Substitutions in a nanobody modelled against UPF0235 protein FHS83_001546

Target, UPF0235 protein FHS83_001546 from Alphaproteobacteria (possibly one domain of it): MDETVTFHVRLTPKGGRDAVEGWETASDGSRHVKARVRAVPEDGKANAALVQLLAKTLGVPKSAIEIVAGATARLKRIEARGENLRARLEAL

Starting nanobody (VHH): QVQLVESGGGLVQPGGRLRLSCAASGFSIRSVTMQWYRQSPGTERELVAAIKADSGSTDYGDSVKGRFTISRDNAKTTVYLEMNSLKPEDTATYYCSAEDSFLQYWGRGTQVTVSS

Structure prediction before any mutation:
């Protein structure tokens, strides 16, 4: 059965590589995944690259990944659907 | 694997009442904040009610204060939303959610429709 989860990602566009860099704790105690993509931020290109990167990293189709908030911000809220997502996300 | 399953939605007349249930599995509901959200088509999900982990303290959206009550039964791993004095503007899909410092988990939702 699929889980549906949301989590935060801090995205660095034009970052020299496409990579998920693990979890980071913000000063308020909240946690987010750090990620970078080569793509530029304009015209949704960085967002599209992020979706592809997360899908590959989590082993789910791109259609199972959605940016649900923060489309124009570095800190984004991601919704993902798939099996065993908690375990996969904890392993980053 | 974490699962949240809502039930108890339906059609009710204005002024009526409903009780929603959220059966949780795969985790302890004592260790997370349990929440109810709702969403109407074309709008963002809005927080309706929350019950915090160990303290059990509750919080409510302004539009439902005094009419809705969140509670939990830790032995049954179930969270409830008692909805009284229902209004047409309460019509929405209601989602159960569980949140820790990493993730927020979502159920499939249950439809509540308040109409004459």
């Amino acid at each position: 059965m699929d889980e549906t989860v949301t989590f935060h990602v801090r995205l660095t566009p034009k970052g020299g590589r496409d990579a998920v860099e693990g979890w980071e704790t913000a000063s308020d105690g909240s946690r987010h995944v750090k990620a970078r993509v080569r793509a530029v931020p304009e015209d949704g290109k960085a967002n599209a690259a992020l979706v592809q990167l997360l899908a590959k990293t989590l082993g789910v189709p791109k259609s199972a990944i959605e940016i649900v908030a923060g489309a124009t911000a570095r800190l984004k809220r991601i919704e993902a659907r798939g099996e065993n997502l908690r375990a996969r996300l904890e392993a980053l | 694997q974490v699962q949240l399953v809502e039930s108890g939605g339906g059609l009710v007349q204005p002024g009526g009442r409903l009780r929603l249930s959220c059966a949780a599995s795969g985790f302890s509901i004592r260790s997370v904040t349990m929440q109810w959200y709702r969403q109407s088509p074309g709008t963002e999900r809005e927080l309706v009610a929350a019950i915090k982990a160990d303290s059990g303290s509750t919080d409510y959206g302004d539009s439902v204060k005094g009419r809705f009550t969140i509670s939990r039964d830790n032995a049954k791993t179930t969270v409830y939303l008692e909805m009284n004095s229902l209004k047409p503007e309460d019509t929405a899909t209601y989602y159960c959610s569980a949140e820790d410092s990493f993730l927020q988990y979502w159920g499939r939702g249950t439809q509540v429709t308040v109409s004459s």

The site comprised target strand residues, including E3 to F7, W23, R31 and R77, the adjoining N-terminus, and a helix bearing R86, L89 and E90. In the starting model, binder Q104 and W106 formed backbone hydrogen bonds with target T6 and T4. In the binder's CDR3, D100 made a salt bridge with target R86, while F102, L103 and Y105 supplied hydrophobic contacts. Binder Q1 to Q3 lay against target M1 and E3.

Residues are numbered sequentially along each chain, without an antibody numbering scheme. Each step altered the working design, meaning the best binder up to that point, and was compared with it. All structures and effects on binding came from prediction and are plausible estimates, not measurements.

Step 1. A53P made for an essentially unchanged binder in the prediction. This CDR2 position had no lasting contact with the target as either alanine or proline. Proline restricts the backbone, but here it apparently neither helped nor hindered, and the substitution was not kept.

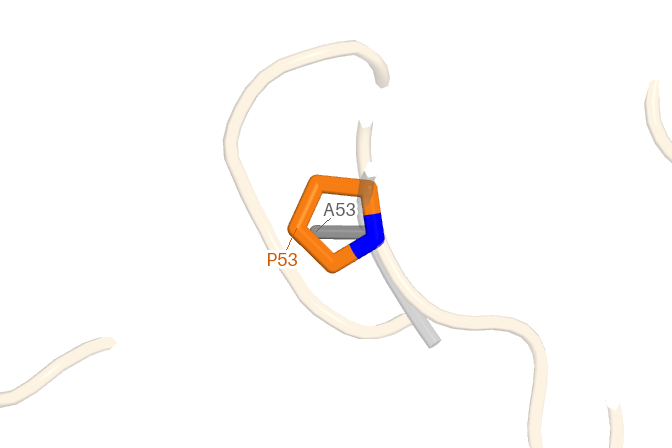
A53P, with no target residue near enough to draw; in the close-ups, old side chains are gray, new ones orange and target residues blue. Each close-up shows one of several predicted models, with close polar atoms joined by dashes; the text follows the consensus of the predictions, so the two can differ.

Step 2. Our calculations indicated that S101N/F102V/L103D strongly disfavored complex formation. Binder F102 had rested against target W23 and R31, and L103 against target F7, R86 and L89, whereas the variant could not be placed reliably. A charged aspartate in the leucine's largely hydrophobic surroundings was a plausible cause, although the three CDR3 changes were not separated.

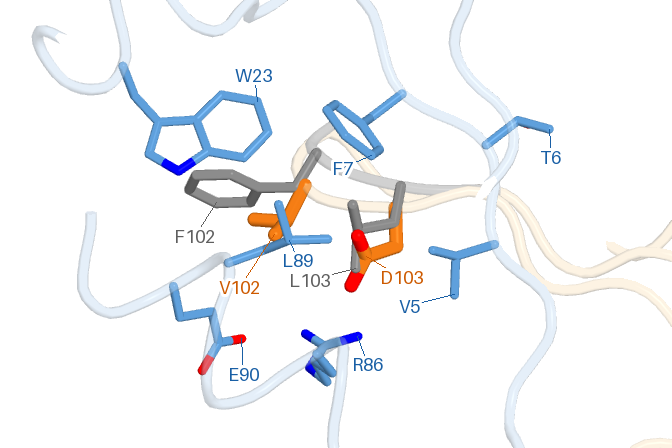
L103D and F102V, laid onto the earlier design's pose, with target V5, F7, W23, R86 and L89.

Step 3. Predicted engagement of the target by the S101G/L103Y/Y105R variant waned sharply. Binder Y105 had lain against target V5 and R86 and hydrogen-bonded to the latter. No dependable arrangement emerged for the variant. Arginine may have been repelled by target R86, and tyrosine may have been too bulky for the leucine's place.

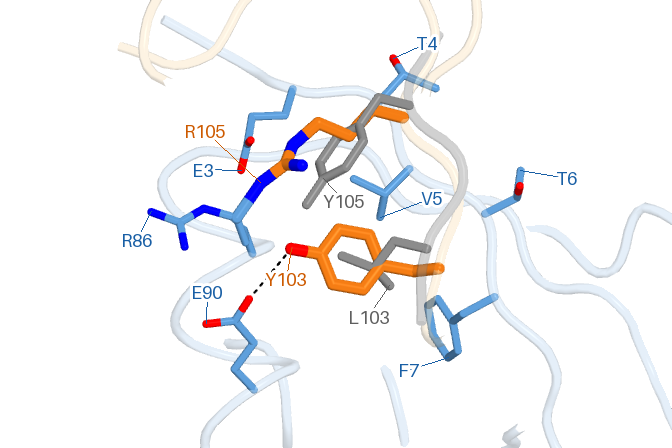
L103Y and Y105R with target V5, F7, R86 and E90.

Step 4. When F102W/L103F/Y105R was introduced, modelled binding weakened greatly. The position of the binder was again uncertain, so no new contacts could be assigned. The variant enlarged two neighboring hydrophobic side chains and repeated the positive charge near target R86, and any of these could have contributed. The starting sequence remained the working design.

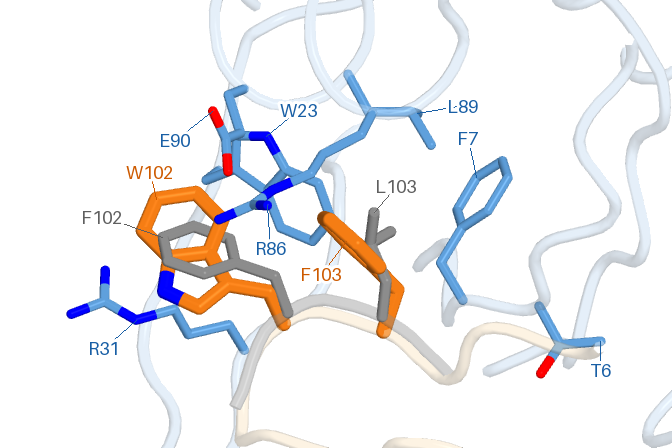
L103F and F102W with target F7, W23, R31, R86 and L89.

Step 5. S28T left the nanobody about as good a predicted binder as before. Threonine added a methyl group at a CDR1 position that made no persistent target contact before or after. It was not adopted.

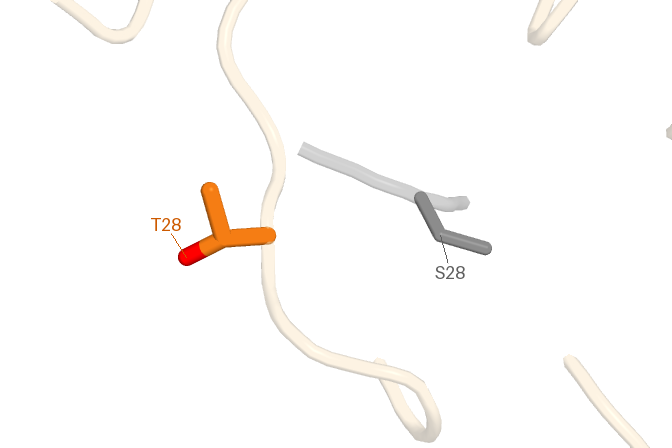
S28T, with the old binder laid onto the new pose and no target residue near enough to draw.

Step 6. The calculations indicated that S31D/D100E/S101N favored complex formation. The longer binder E100 preserved the salt bridge with target R86, and position 101 exchanged a glancing contact with target R31 for one with E90. Binder position 31 stayed clear of the target. Binder L103 gained contact with target V5 and lost it with R86, while binder F102 left target W23 and binder Y105 lost its hydrogen bond to R86. CDR3 may have settled more comfortably, but no single substitution could be credited. This variant became the working design.

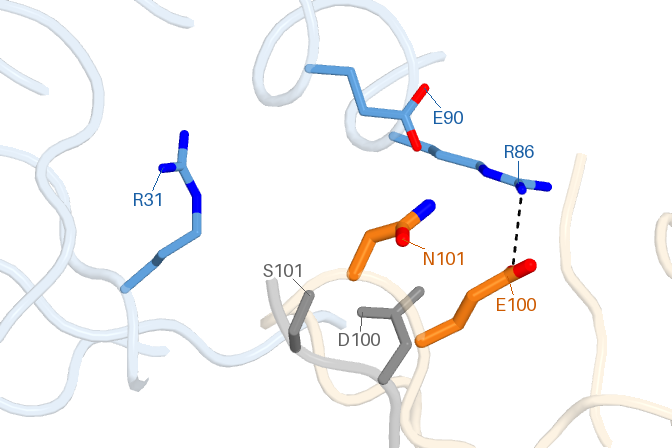
D100E and S101N with target R31, R86 and E90.

Step 7. Computed engagement by the G26R/F27N/F102S variant declined. Binder G26 and F27 in CDR1 had both grazed target R86, and their replacements did not. Binder S102 still lay against target R31 and added a hydrogen bond to its backbone. That bond may have been outweighed by the loss of the aromatic ring at 27 or by a positive charge brought toward R86.

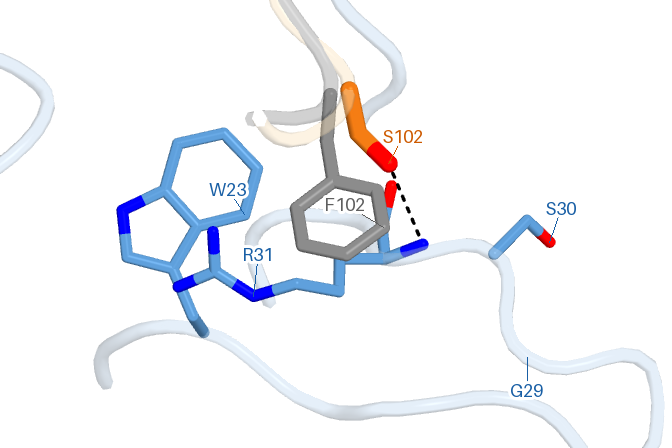
F102S with target W23, G29, S30 and R31.

Step 8. With D31S/E100L/Q104G in the binder, predicted binding weakened. Leucine at 100 abolished the salt bridge with target R86. Glycine at 104 kept the backbone pairing with target T6 but lost the hydrogen bond to R77, and the reversion at binder 31 involved no contact. Binder N101 gained a hydrogen bond to target E90, and L103 regained contact with target R86, but these apparently did not offset the lost polar interactions.

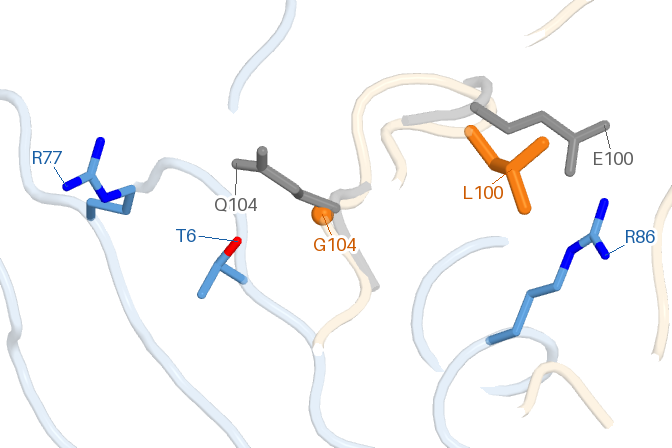
Q104G and E100L with target T6, R77 and R86.

Step 9. N101R/L103Y/Y105N made for a much poorer predicted binder. Binder R101 came up against the like charge of target R31. Where L103 had met target V5, F7, W23 and L89, tyrosine gave up F7 and W23 and reached toward the helix, hydrogen-bonding to R86 and E90. Binder N105 only brushed target T4 and V5, in place of the tyrosine's packing with V5 and R86. Charge repulsion and poorer hydrophobic fit probably outweighed the new hydrogen bonds.

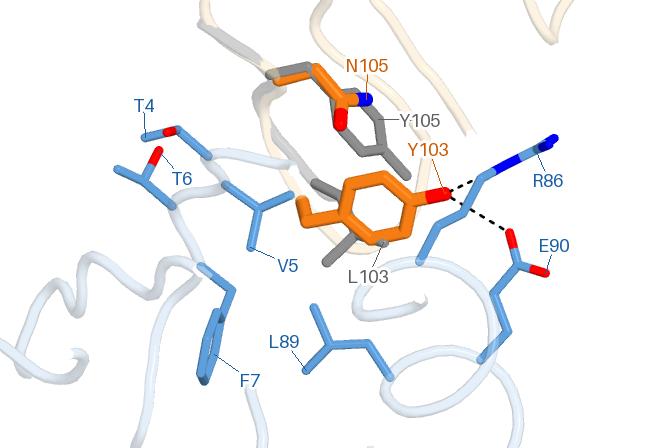
L103Y and Y105N with target T4, V5, F7, R86, L89 and E90.

Step 10. Our calculations indicated that F102E was roughly neutral toward complex formation. Glutamate lay against target R31 as phenylalanine had, without forming a salt bridge. The aromatic ring therefore seemed dispensable, but the working design was left as it was.

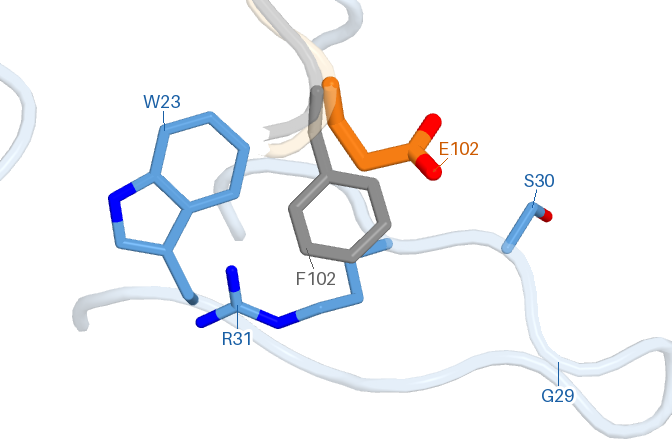
F102E with target W23, G29, S30 and R31.

Step 11. Modelled engagement by the G26E/F27Y/L103F variant fell steeply. The light CDR1 contacts with target R86 and the hydrophobic contacts of binder L103 gave way to a complex too uncertain to interpret. As in steps 3, 4 and 9, an aromatic residue had replaced the leucine, which suggested a limit on size or shape there, though the CDR1 changes could also have mattered.

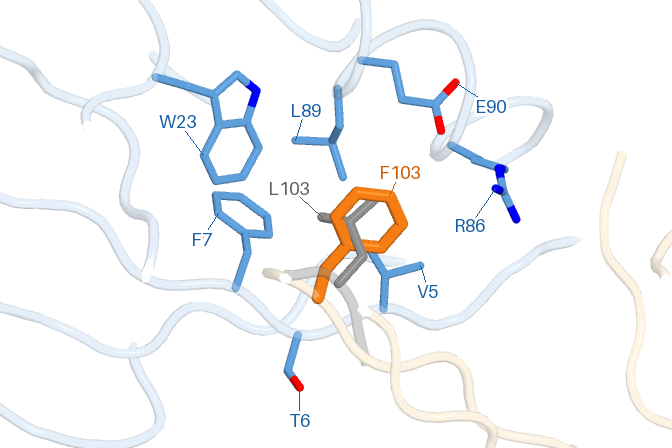
L103F with target V5, F7, W23, R86 and L89.

Step 12. Once G26T/N101D/Y105K was introduced, predicted binding became far weaker. The model found no trustworthy placement for this variant. Lysine removed the ring that had covered target V5 and R86 and offered that arginine a like charge, while aspartate at 101 put an acid where the binder had approached target E90. Either could have been unfavorable, as could the loss of glycine at 26.

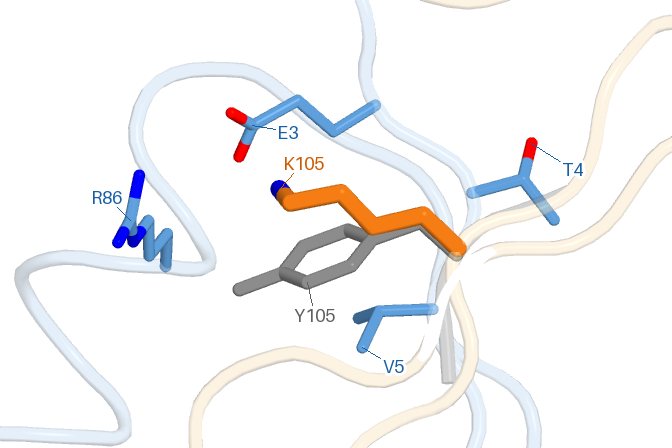
Y105K, laid onto the earlier design's pose, with target E3, T4, V5 and R86.

Step 13. G26F/F102D/Q104Y gave a binder of about the same predicted strength. Binder D102 lay against target S30 and R31 and hydrogen-bonded to the R31 backbone. Binder Y104 kept the backbone pairing with target T6 but lost the bond to R77. Binder F26 made no lasting contact, while F27 settled against target R86 and binder E100 neared the like charge of target E90. Gains and losses may have cancelled, and the variant was not retained.

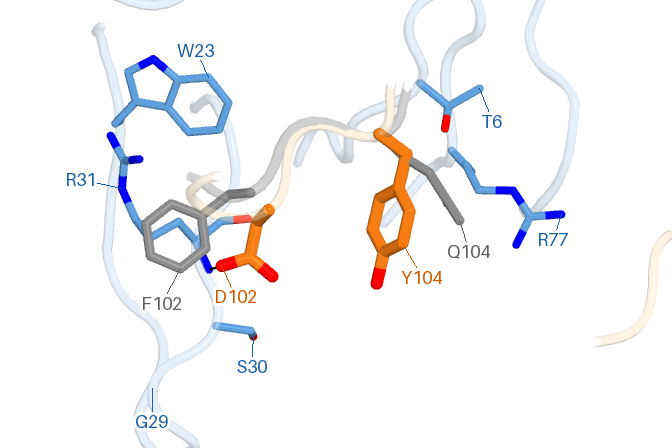
F102D and Q104Y with target T6, S30, R31 and R77.

Step 14. The calculations indicated that F27H strongly disfavored complex formation. Binder F27 had made only marginal contact with target R86, yet the histidine variant had no well-defined binding mode. So light a contact did not explain the loss. Phenylalanine at this position often supports the fold of CDR1, which a smaller, more polar ring might have disturbed.

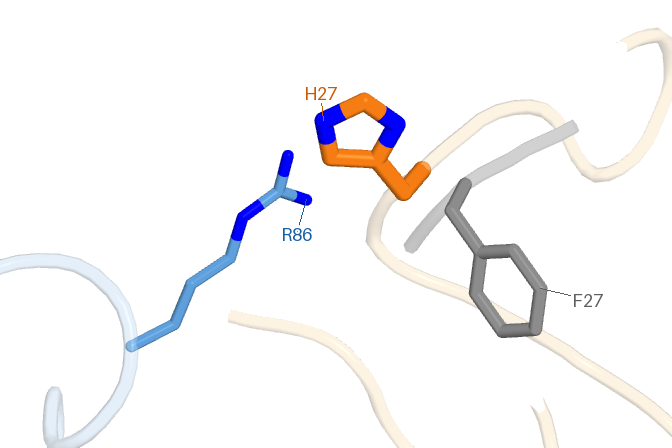
F27H with target R86.

Step 15. Predicted engagement by the F102I variant dropped markedly. Isoleucine kept contact with target R31 and added W23, while binder L103 and Y105 recovered their earlier interactions with target R86. However, L103 lost contact with target F7. Since glutamate had been tolerated at 102, the branching of isoleucine close to the backbone may have shifted the loop and unseated the neighboring leucine.

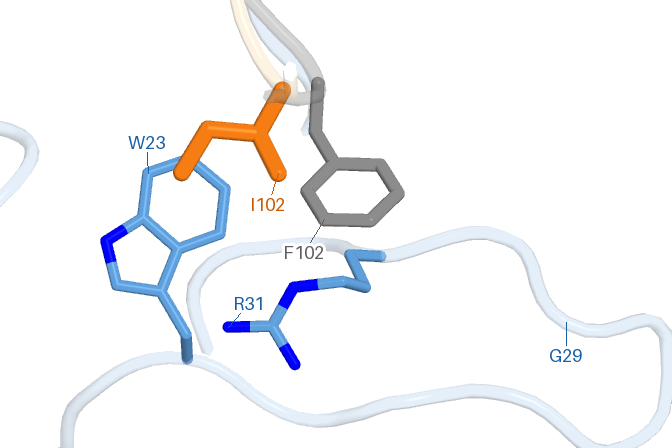
F102I with target W23, G29 and R31.

Step 16. When S28T was introduced into the current working design, modelled binding improved. The threonine still made no lasting target contact, but nearby binder G26 gained a backbone hydrogen bond to target R86, and binder E100 sat closer to target E90. An indirect adjustment of CDR1 may have been responsible. The same substitution had been neutral in step 5, so its benefit appeared to depend on the surrounding sequence. It was carried forward.

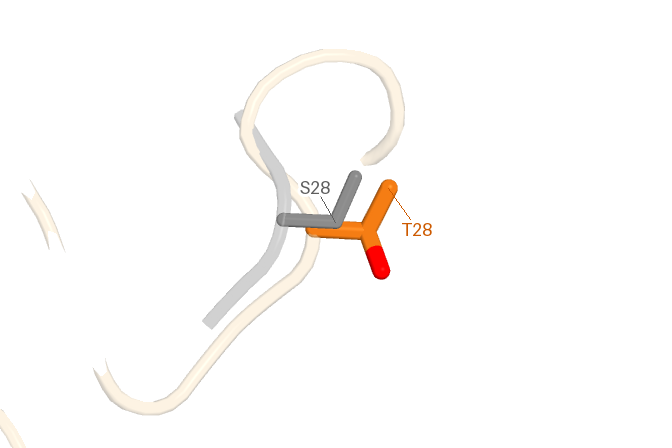
S28T, with no target residue near enough to draw.

Step 17. G26N/F27Y/L103I made for a practically unchanged binder in the model. Binder N26 lost the backbone hydrogen bond to target R86, while Y27 leaned more fully on that arginine. Binder I103 retained target V5, W23 and L89 but not F7, and binder W106 gained contact with target V5. An aliphatic residue of leucine's size was thus tolerated in this combination, and losing F7 contact was not always costly. The working design stood.

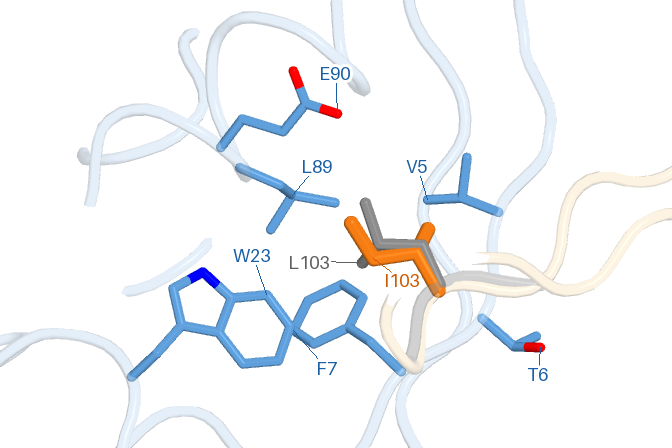
L103I with target V5, F7, W23 and L89.

Step 18. Our calculations indicated that L103F alone strongly disfavored complex formation. Phenylalanine kept all the leucine's partners and added target R86 and E90. However, binder G26 lost its hydrogen bond to R86, and binder F102 shifted from target S30 toward W23. The larger ring probably crowded the space between the target's strands and helix, so that more contact did not mean a better fit.

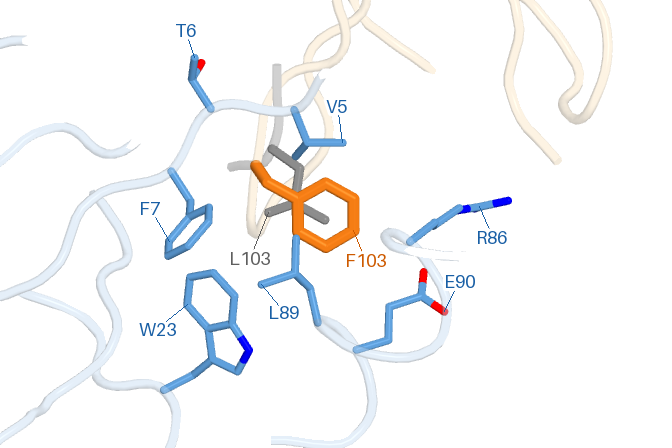
L103F with target V5, F7, W23, R86, L89 and E90.

Step 19. Computed engagement by the R30S/S57A/F102G variant intensified. Binder positions 30 in CDR1 and 57 in CDR2 had no lasting target contact before or after. Binder F102 had rested on target S30 and R31, whereas glycine only skimmed target T6, F7, W23 and R31, and binder N101 gained a backbone hydrogen bond to R31. Glycine may have let the loop approach more closely, although its effect was not separated from the other two. All three were kept.

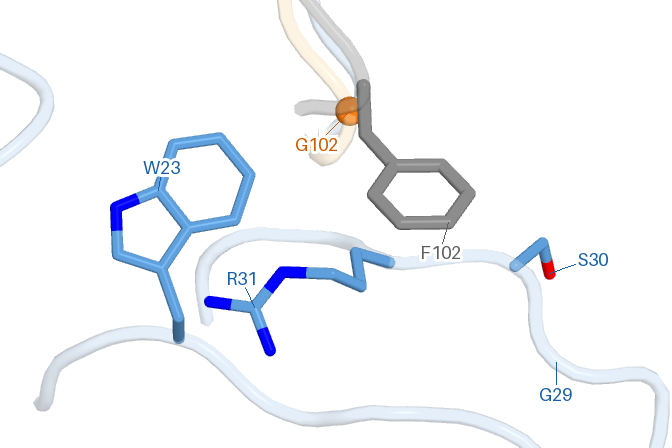
F102G with target W23, G29, S30 and R31.

The design from step 19 was the best overall and was predicted to bind far better than the start, with a confidently modelled interface. It carried S28T/R30S/S31D/S57A/D100E/S101N/F102G.

Final nanobody: QVQLVESGGGLVQPGGRLRLSCAASGFTISDVTMQWYRQSPGTERELVAAIKADSGATDYGDSVKGRFTISRDNAKTTVYLEMNSLKPEDTATYYCSAEENGLQYWGRGTQVTVSS

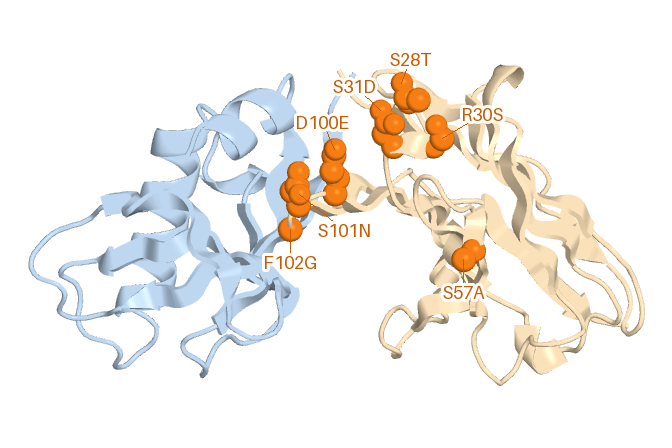
The whole final complex, with the target in pale blue, the binder in pale orange and side chains that differ from the start as orange spheres.

For this target, the predictions favored a binder that kept the backbone pairing of positions 104 and 106 with target T6 and T4, supported by its N-terminal residues against target M1 and E3. Binder position 103 was best served by a medium-sized aliphatic side chain, leucine or possibly isoleucine, in the patch formed by target V5, F7, W23 and L89. Around target R86, the predictions favored an acid at binder 100, tyrosine at 105 and phenylalanine or possibly tyrosine at 27, with threonine at 28 helping indirectly in the later design. Glutamine at 104 added a hydrogen bond to target R77 but seemed replaceable. Position 102 did not need a ring, accepting an acid and appearing as glycine in the best design.

The clearest things to avoid, each tested alone, were phenylalanine at binder 103, isoleucine at 102 and histidine at 27. Tyrosine or aspartate at 103, loss of the acid at 100, and positive charges at 26, 101 or 105, near the target's arginines, also accompanied weaker predicted binding, though only in combination with other substitutions.